The target is a methyltransferase domain-containing protein from Actinomycetes.

Target sequence: MSEPQRDAQEFWDEFYDGDDRIWSGWVNVHLALIAAGLAPGRALDLGCGEGADAIWLAEKGWQVLAVDVSANALDRARAAARQREVLPHIHFERHDLSDSFPAGRFDLVSAQFLHSPARLERDTVLRRAAEAVAAGGLLLIVDHGAAPPWAGEQAHAHHFAAAEEVLAGLRLDHARWERLRVGTAERDAVGPDGQTATLTDNVILLRRTPNGDVQAAS

Starting binder, a nanobody numbered sequentially along its chain: QVQLQESGGGLVQAGGSLRLSCTTSGFLSRYSAISWFRQAPGEEREFVGAIYLAGGVRDYADSVKGRFTISRDNAKNTFYLQMNSLKTEDTAVYYCAKGTVRGYVVYRPPPDYWGQGTQVTVSS

The predicted pose of the binder on its target:
Amino acid sequence: MSEPQRDAQEFWDEFYDGDDRIWSGWVNVHLALIAAGLAPGRALDLGCGEGADAIWLAEKGWQVLAVDVSANALDRARAAARQREVLPHIHFERHDLSDSFPAGRFDLVSAQFLHSPARLERDTVLRRAAEAVAAGGLLLIVDHGAAPPWAGEQAHAHHFAAAEEVLAGLRLDHARWERLRVGTAERDAVGPDGQTATLTDNVILLRRTPNGDVQAAS
Amino acid sequence: QVQLQESGGGLVQAGGSLRLSCTTSGFLSRYSAISWFRQAPGEEREFVGAIYLAGGVRDYADSVKGRFTISRDNAKNTFYLQMNSLKTEDTAVYYCAKGTVRGYVVYRPPPDYWGQGTQVTVSS
Repeated sequence: MSEPQRDAQEFWDEFYDGDDRIWSGWVNVHLALIAAGLAPGRALDLGCGEGADAIWLAEKGWQVLAVDVSANALDRARAAARQREVLPHIHFERHDLSDSFPAGRFDLVSAQFLHSPARLERDTVLRRAAEAVAAGGLLLIVDHGAAPPWAGEQAHAHHFAAAEEVLAGLRLDHARWERLRVGTAERDAVGPDGQTATLTDNVILLRRTPNGDVQAAS
Repeated sequence: QVQLQESGGGLVQAGGSLRLSCTTSGFLSRYSAISWFRQAPGEEREFVGAIYLAGGVRDYADSVKGRFTISRDNAKNTFYLQMNSLKTEDTAVYYCAKGTVRGYVVYRPPPDYWGQGTQVTVSS
């Protein structure tokens, strides 16, 4: 029996009230790792929340389109971007990604922990994310690989699809995509009550080939 | 120039534990990945795991996942490989190595620098 879901706005208001520090533990470390080696371009941040990743990218010189279903989260993200003086580099759009998807082609498309207690047509959304990657650009998908230790027993029953399973569900043309990483990684995290733990992430990092015919090789 | 020195190798019974250290000198940037590799006699060097200095991401080969853990001390000059539940198949020379995240070479970058290696022997 599923429990009644907390209202998304109520959950996010409580979450963001408890963490009003920019970049404290909520910036995605895989994004930071990837950006360390790239010249800035155009980025799409799917499910941007309060904008921590989008703001971080903008501070590093990226032009960012950041999307989320929550108008409340986007209002906070805009305020935070303004305070950090990067708002002109970020366009925020509200999308229920099951119903609509932003236009454009991007050098980096990031889908991080893109899950919802509400309806989310996740495979369709991730296929659209792949199509939004420009030639030579990157697709980053990061999911939980296991329940965090502070999660309730309900999270224990959740199936955490392996990175290879998620990738197979995208049904990509392998001639057009180079696999840079498909597997797990670990990171340290702090839970809502200050608990520390090591979390397991499932990481998919793909590169769209510049001409569509490059085979994965050395 | 980066120099890497491993220590802590030795003989241990199967099921036991061992902790290797890698002391680094020279410049490490946030673009650095500190990796452990191992080489059994007659085999090629095989990736064991890495820690990426940007964000502290850790990445492990499937053969050691859940048994081995990489960590870094607070002074940022020493890296550890904690090896638990050791198997005879883990017998090898273990190397600490440094690679650089650059361009599309992000995860498991080929090392630029290698340590001298330390022997780990797991007896049955």

Every structure and every effect on binding described here comes from computation, not from experiment.

## Candidate 1

Say we engineer Y31F, Y104V and Y107F into the binder: is the prediction a gain, a loss or no real change in binding?

A large loss, with no reliable bound pose. In the starting binder, Tyr104 hydrogen-bonds to the backbone of target Gly136, and Tyr107 to target His30. Removing those hydroxyls may be to blame, but the three mutations cannot be separated. The starting design remains the running best.

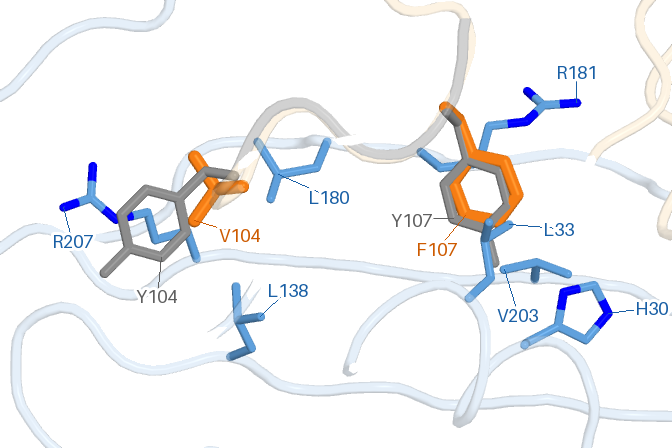
Y107F and Y104V laid onto the earlier pose, with old side chains gray, new ones orange and target residues, including His30, Leu138 and Arg207, blue. In every panel, a dashed line is a polar contact in that particular model; a bond that most other predictions lack is treated as absent in the text.

## Candidate 2

Consider R30G, Y31R and R108L. Do they raise, lower or preserve predicted binding?

They lower it sharply, and the binder cannot be placed with confidence. Binder Arg108 in CDR3 sits near the like charge of target Arg181, so leucine might have relieved a repulsion. The contacts do not explain the loss.

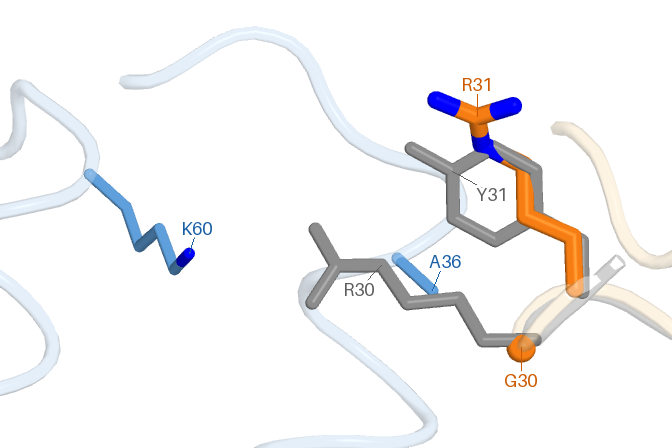
Y31R and R30G laid onto the earlier pose, with target Ala36 and Lys60.

## Candidate 3

How would you characterise the effect of R30G, Y31R and V57I on binding?

Favourable: predicted binding improves. In the binder's CDR1, position 30 has no lasting contact before or after, and Arg31 rests on target Ala36 as tyrosine did. In CDR2, Ile57 keeps valine's contacts with target Val29 and His30 and also reaches Leu33. Its extra carbon plausibly covers more of this helix's hydrophobic face, though no mutation is tested alone. All three carry forward into the new running best.

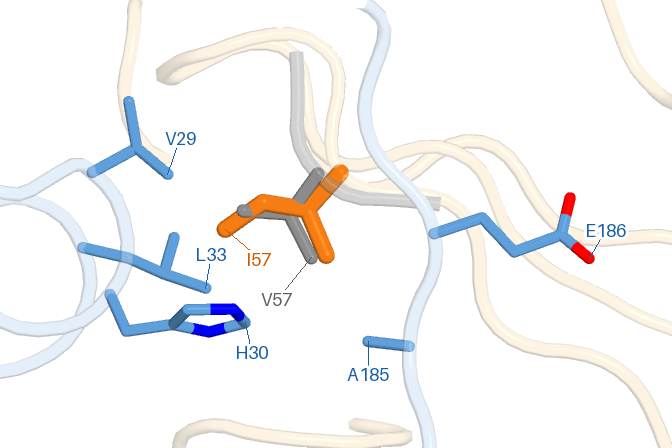
V57I with target Val29, His30 and Leu33.

## Candidate 4

How would R31W, I57L and R58M change the interaction with the target?

They would weaken it, according to the prediction. Binder Trp31 still lies against target Ala36, but Leu57 trades target Leu33 for Ala185. Binder Met58 keeps the backbone hydrogen bond to target Glu186 and leans on Glu186 and Arg187, yet cannot make arginine's salt bridge to Asp188. Binder Ala54 and Tyr107 also lose contact with target Leu33. The missing charge pair and thinner helix coverage may both contribute.

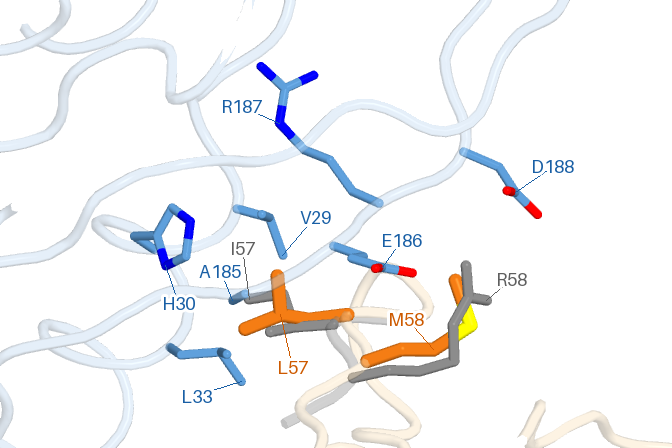
I57L and R58M with target Leu33, Ala185, Glu186 and Asp188.

## Candidate 5

Which word describes the predicted binding consequence of I57V with Y107F?

Decline, and a steep one, leaving no trustworthy pose. Binder Tyr107 in CDR3 nestles among target Leu33, Ile34, Arg181, Val203 and Leu205 while hydrogen-bonding to His30. Phenylalanine keeps the ring but lacks the hydroxyl. Since the starting binder finds a pose with Val57, that hydroxyl is the likelier cause.

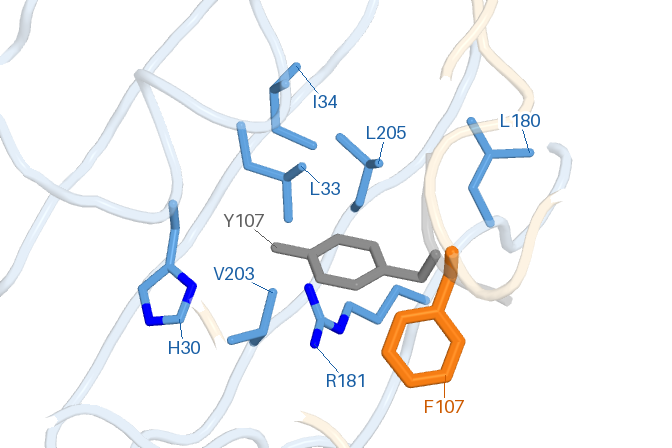
Y107F among target His30, Leu33, Ile34, Arg181, Val203 and Leu205.

## Candidate 6

Say we introduce G55E and Y104L: should we expect a gain, a loss or no real change in binding?

A large predicted gain. Binder Gly55 in CDR2 only grazes target Val29, whereas Glu55 lies against Val29 and Leu33, presumably using the nonpolar stem of its side chain. In CDR3, Leu104 contacts target Leu138 and Arg207, where tyrosine in the running best met Leu180 and Arg207.

Binder Arg31 also gains a hydrogen bond to the backbone of target Leu33. These changes apparently outweigh some lost packing and the lost backbone hydrogen bond between binder Gly103 and target Gly37. Both mutations join the running best.

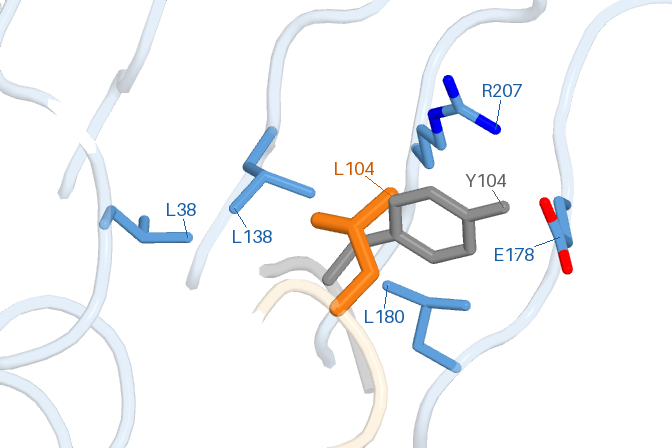
Y104L with target Leu38, Leu138, Leu180 and Arg207.

## Candidate 7

Consider E55G, I57V and L104V. Is modelled binding raised, lowered or preserved?

Lowered greatly. The pose shifts, binder positions 55 and 57 both let go of target Leu33, and Val104 keeps target Arg207 but misses Leu138. Binder Arg31 loses its hydrogen bond too. The backbone bond between binder Gly103 and target Gly37 returns, but seemingly cannot make up for three shortened side chains.

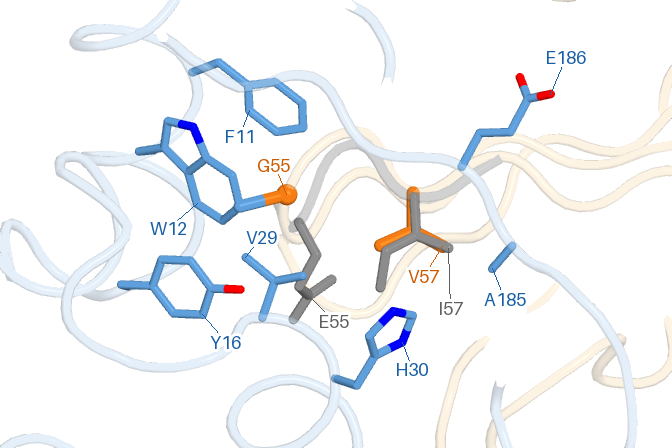
I57V and E55G, with the old binder laid onto the new pose, beside target Val29, His30 and Glu186.

## Candidate 8

What is the effect of I57N, V106A and Y107N on binding?

Strongly unfavourable: predicted binding suffers, and no convincing pose emerges. All three original binder residues touch target Leu33, and Val106 and Tyr107 also cover target Ile34. Two polar asparagines and a small alanine probably leave too little hydrophobic surface to match this patch.

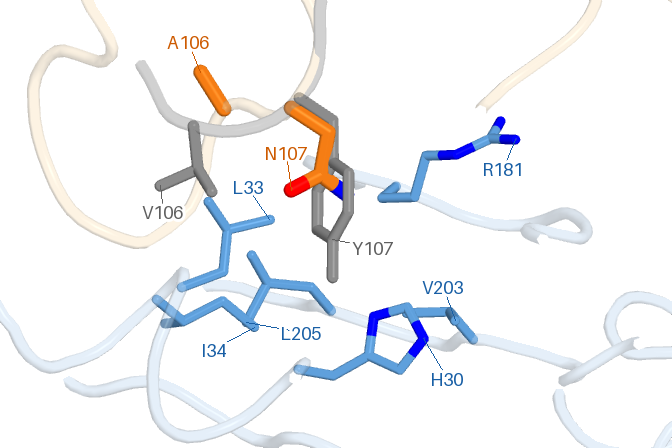
Y107N and V106A laid onto the earlier pose, with target His30, Leu33 and Ile34.

## Candidate 9

How would E55G and L104G change the interaction?

They are predicted to weaken it greatly. Binder Gly55 merely brushes target Val29, and Gly104 scarcely reaches target Arg207. Their former contacts with target Leu33 and Leu138 vanish, as does binder Arg31's hydrogen bond. With Ile57 retained, the result suggests that one or both of these side chains matter in their own right.

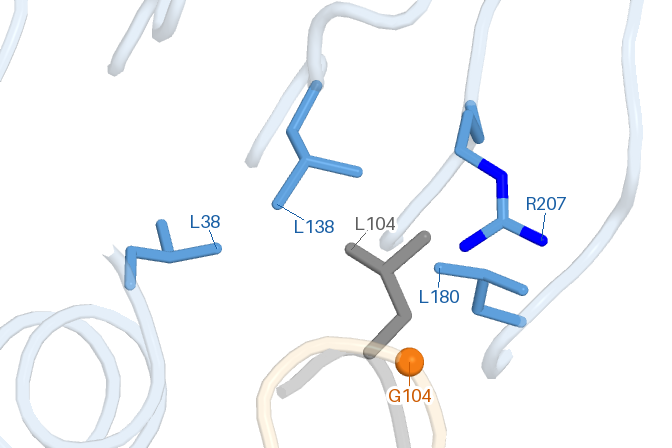
L104G with target Leu38, Leu138, Leu180 and Arg207.

## Candidate 10

What do Y52M, E55I and G56H mean for predicted binding?

Decline, by a wide margin. The pose moves, and Met52 in the binder's CDR2 loses tyrosine's contact with target Leu33. Binder Ile55 touches target Tyr16 as well as Val29 and Leu33, while His56 only skims target Glu186 to Asp188. Binder Arg31 loses its hydrogen bond, and Tyr107 parts from target Leu205. New contacts apparently do not repay the disruption of established ones.

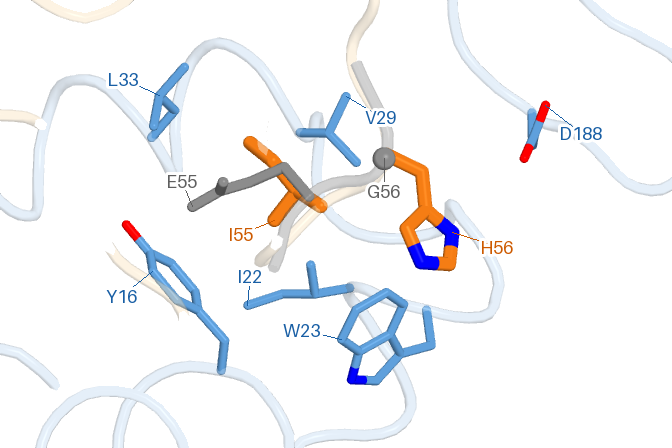
E55I and G56H, with the old binder laid onto the new pose, beside target Tyr16, Val29, Leu33 and Asp188.

## Candidate 11

Say we build in L104Y and Y107R: gain, loss or no real change in computed binding?

A large loss, without a dependable pose. Earlier binders accommodate Tyr104, so suspicion falls mainly on Arg107. It would put a positive charge into a mostly hydrophobic site beside target Arg181.

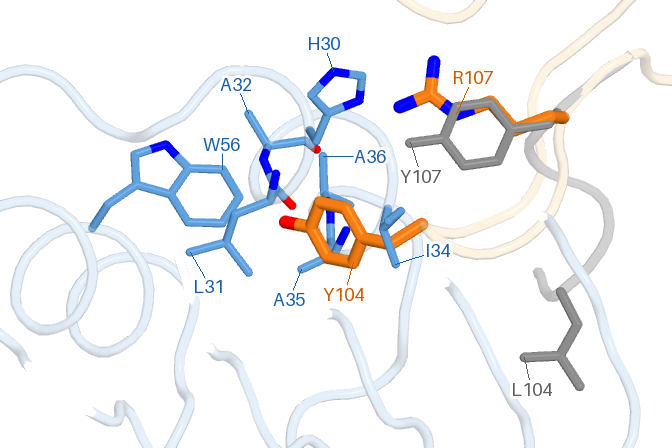
L104Y and Y107R laid onto the earlier pose, with target His30, Ile34 and Ala36.

## Candidate 12

Consider V101I, G103T and Y107L. Do they raise, lower or preserve predicted binding?

They lower it severely, and the binder's placement becomes uncertain. In the running best, Val101 contacts target Leu33 and Gly103 lightly touches target Leu38. Leucine at binder position 107 stays hydrophobic but offers neither a ring nor a hydroxyl for target His30. That could explain the result, although added bulk at the other two CDR3 positions may contribute.

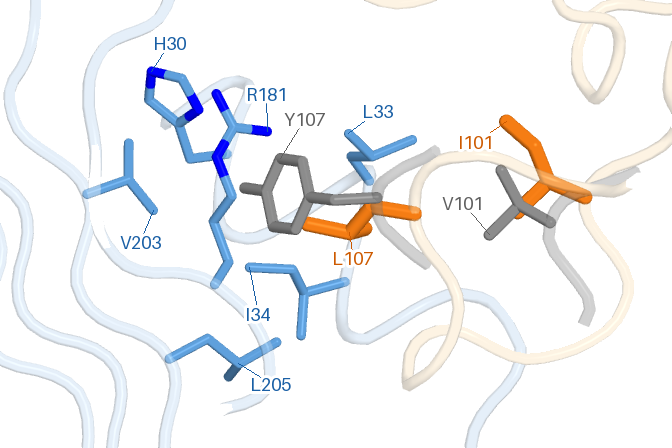
Y107L and V101I with target His30, Leu33, Val203 and Leu205.

## Candidate 13

How would you characterise the effect of I57V and L104V?

Unfavourable: predicted binding suffers. Binder Val57 retains contact with target Val29, His30 and Leu33, while Val104 keeps target Leu138 but loses Arg207. The shorter side chains may fill their sites less snugly.

Candidate 7 differs only by also carrying E55G, and its loss is larger. This points to a contribution from binder Glu55, perhaps through holding a pose that allows Arg31's hydrogen bond.

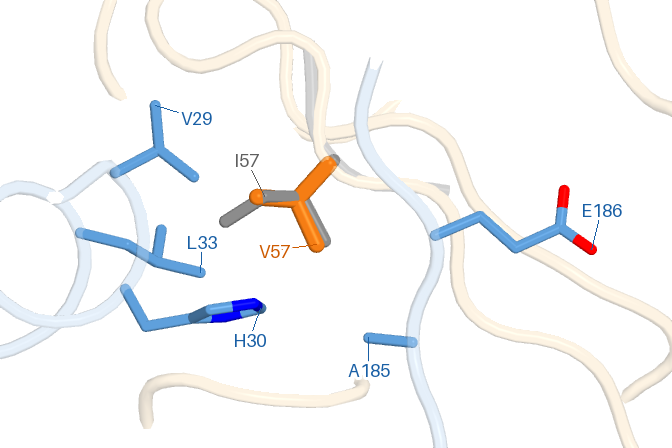
I57V with target Val29, His30 and Leu33.

## Candidate 14

How would I57S, L104V and Y107I alter the interaction with the target?

They would weaken it greatly in the prediction, which yields no credible pose. Relative to candidate 13, the binder has a small polar serine where position 57 met the target helix, and an isoleucine at 107 whose side chain cannot hydrogen-bond to target His30. Either could account for the deeper loss.

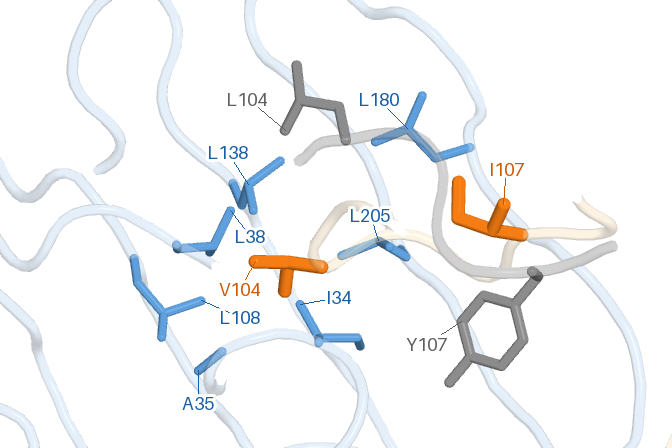
Y107I and L104V laid onto the earlier pose, with target Ile34, Leu38, Leu138 and Leu205.

## Candidate 15

Which word sums up the predicted binding consequence of E55G, I57V and V106I?

Decline, and a large one. As in candidate 7, the pose shifts and binder positions 55 and 57 lose target Leu33. Binder Ile106 touches target Leu33 and Ile34 just as valine did, so its extra carbon finds no new partner. Binder Arg31 and Tyr107 both lose their hydrogen bonds, suggesting a poorer fit along the helix.

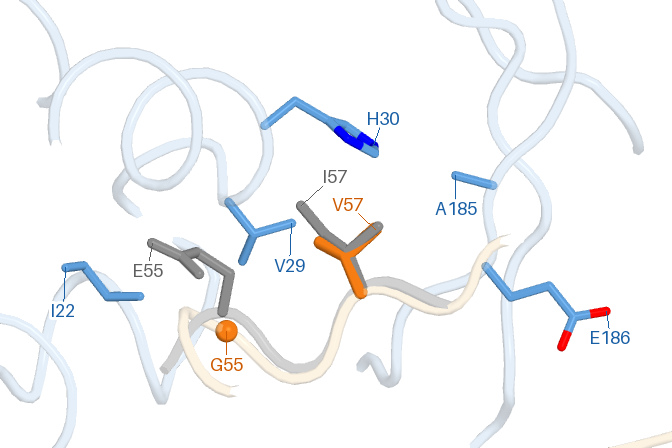
I57V and E55G, with the old binder laid onto the new pose, beside target Ile22, Val29 and His30.

## Candidate 16

Say we engineer E55F, V101Y and G103Q into the binder: gain, loss or no real change?

A large predicted loss, with no well-defined pose. Binder Glu55 and Val101 both lie against target Leu33, so two aromatic rings may crowd it. Glutamine could also restrict the loop at binder position 103, but without a pose these remain guesses.

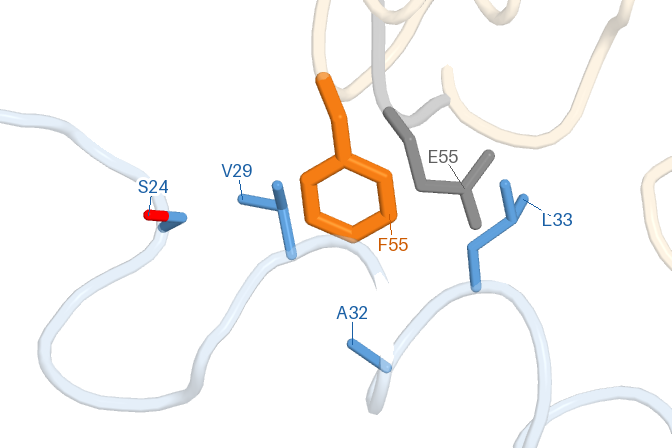
E55F with target Ser24, Val29, Ala32 and Leu33.

## The overall best

Candidate 6 is the overall best. It carries R30G, Y31R, G55E, V57I and Y104L, has a confidently modelled interface and is predicted to bind far better than the starting design.

Final sequence: QVQLQESGGGLVQAGGSLRLSCTTSGFLSGRSAISWFRQAPGEEREFVGAIYLAEGIRDYADSVKGRFTISRDNAKNTFYLQMNSLKTEDTAVYYCAKGTVRGLVVYRPPPDYWGQGTQVTVSS

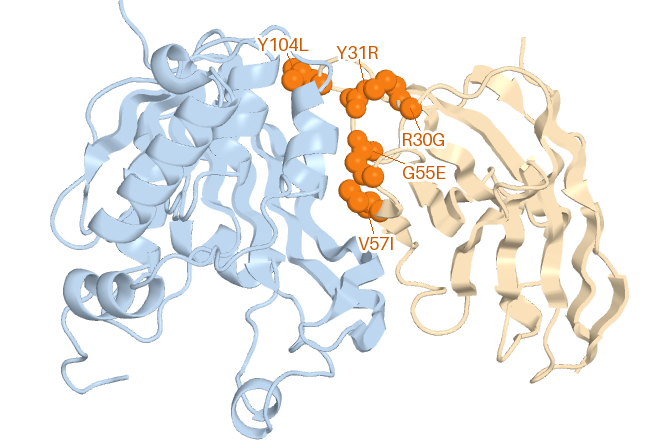
The whole final complex, with the target pale blue, the binder pale orange and side chains that differ from the start as orange spheres.

## What this target wants

The predictions favour close coverage of the target's helical face at Val29, His30, Leu33 and Ile34. Leu33 is the hub, touched by binder Tyr52, Glu55, Ile57, Val101, Val106 and Tyr107, with Arg31 bonding to its backbone.

At binder position 107 they favour tyrosine, with a ring for packing and a hydroxyl for target His30. Every candidate replacing it lacks a reliable pose, although each carries other mutations. Glutamate is favoured over glycine at 55. Medium-sized aliphatic side chains, isoleucine at 57 and leucine at 104, also fare best, though that evidence comes from combined mutations.

Along the target's strands, the best model keeps salt bridges from binder Arg58 to target Asp188 and from binder Asp59 to target Arg181. Binder Arg108 is worth retaining despite its like-charged neighbour, since the only candidate without it fares badly.

The predictions argue against replacing binder Tyr107, against shrinking positions 55, 57 and 104 and, more tentatively, against removing Arg58's charge or adding bulky rings around target Leu33.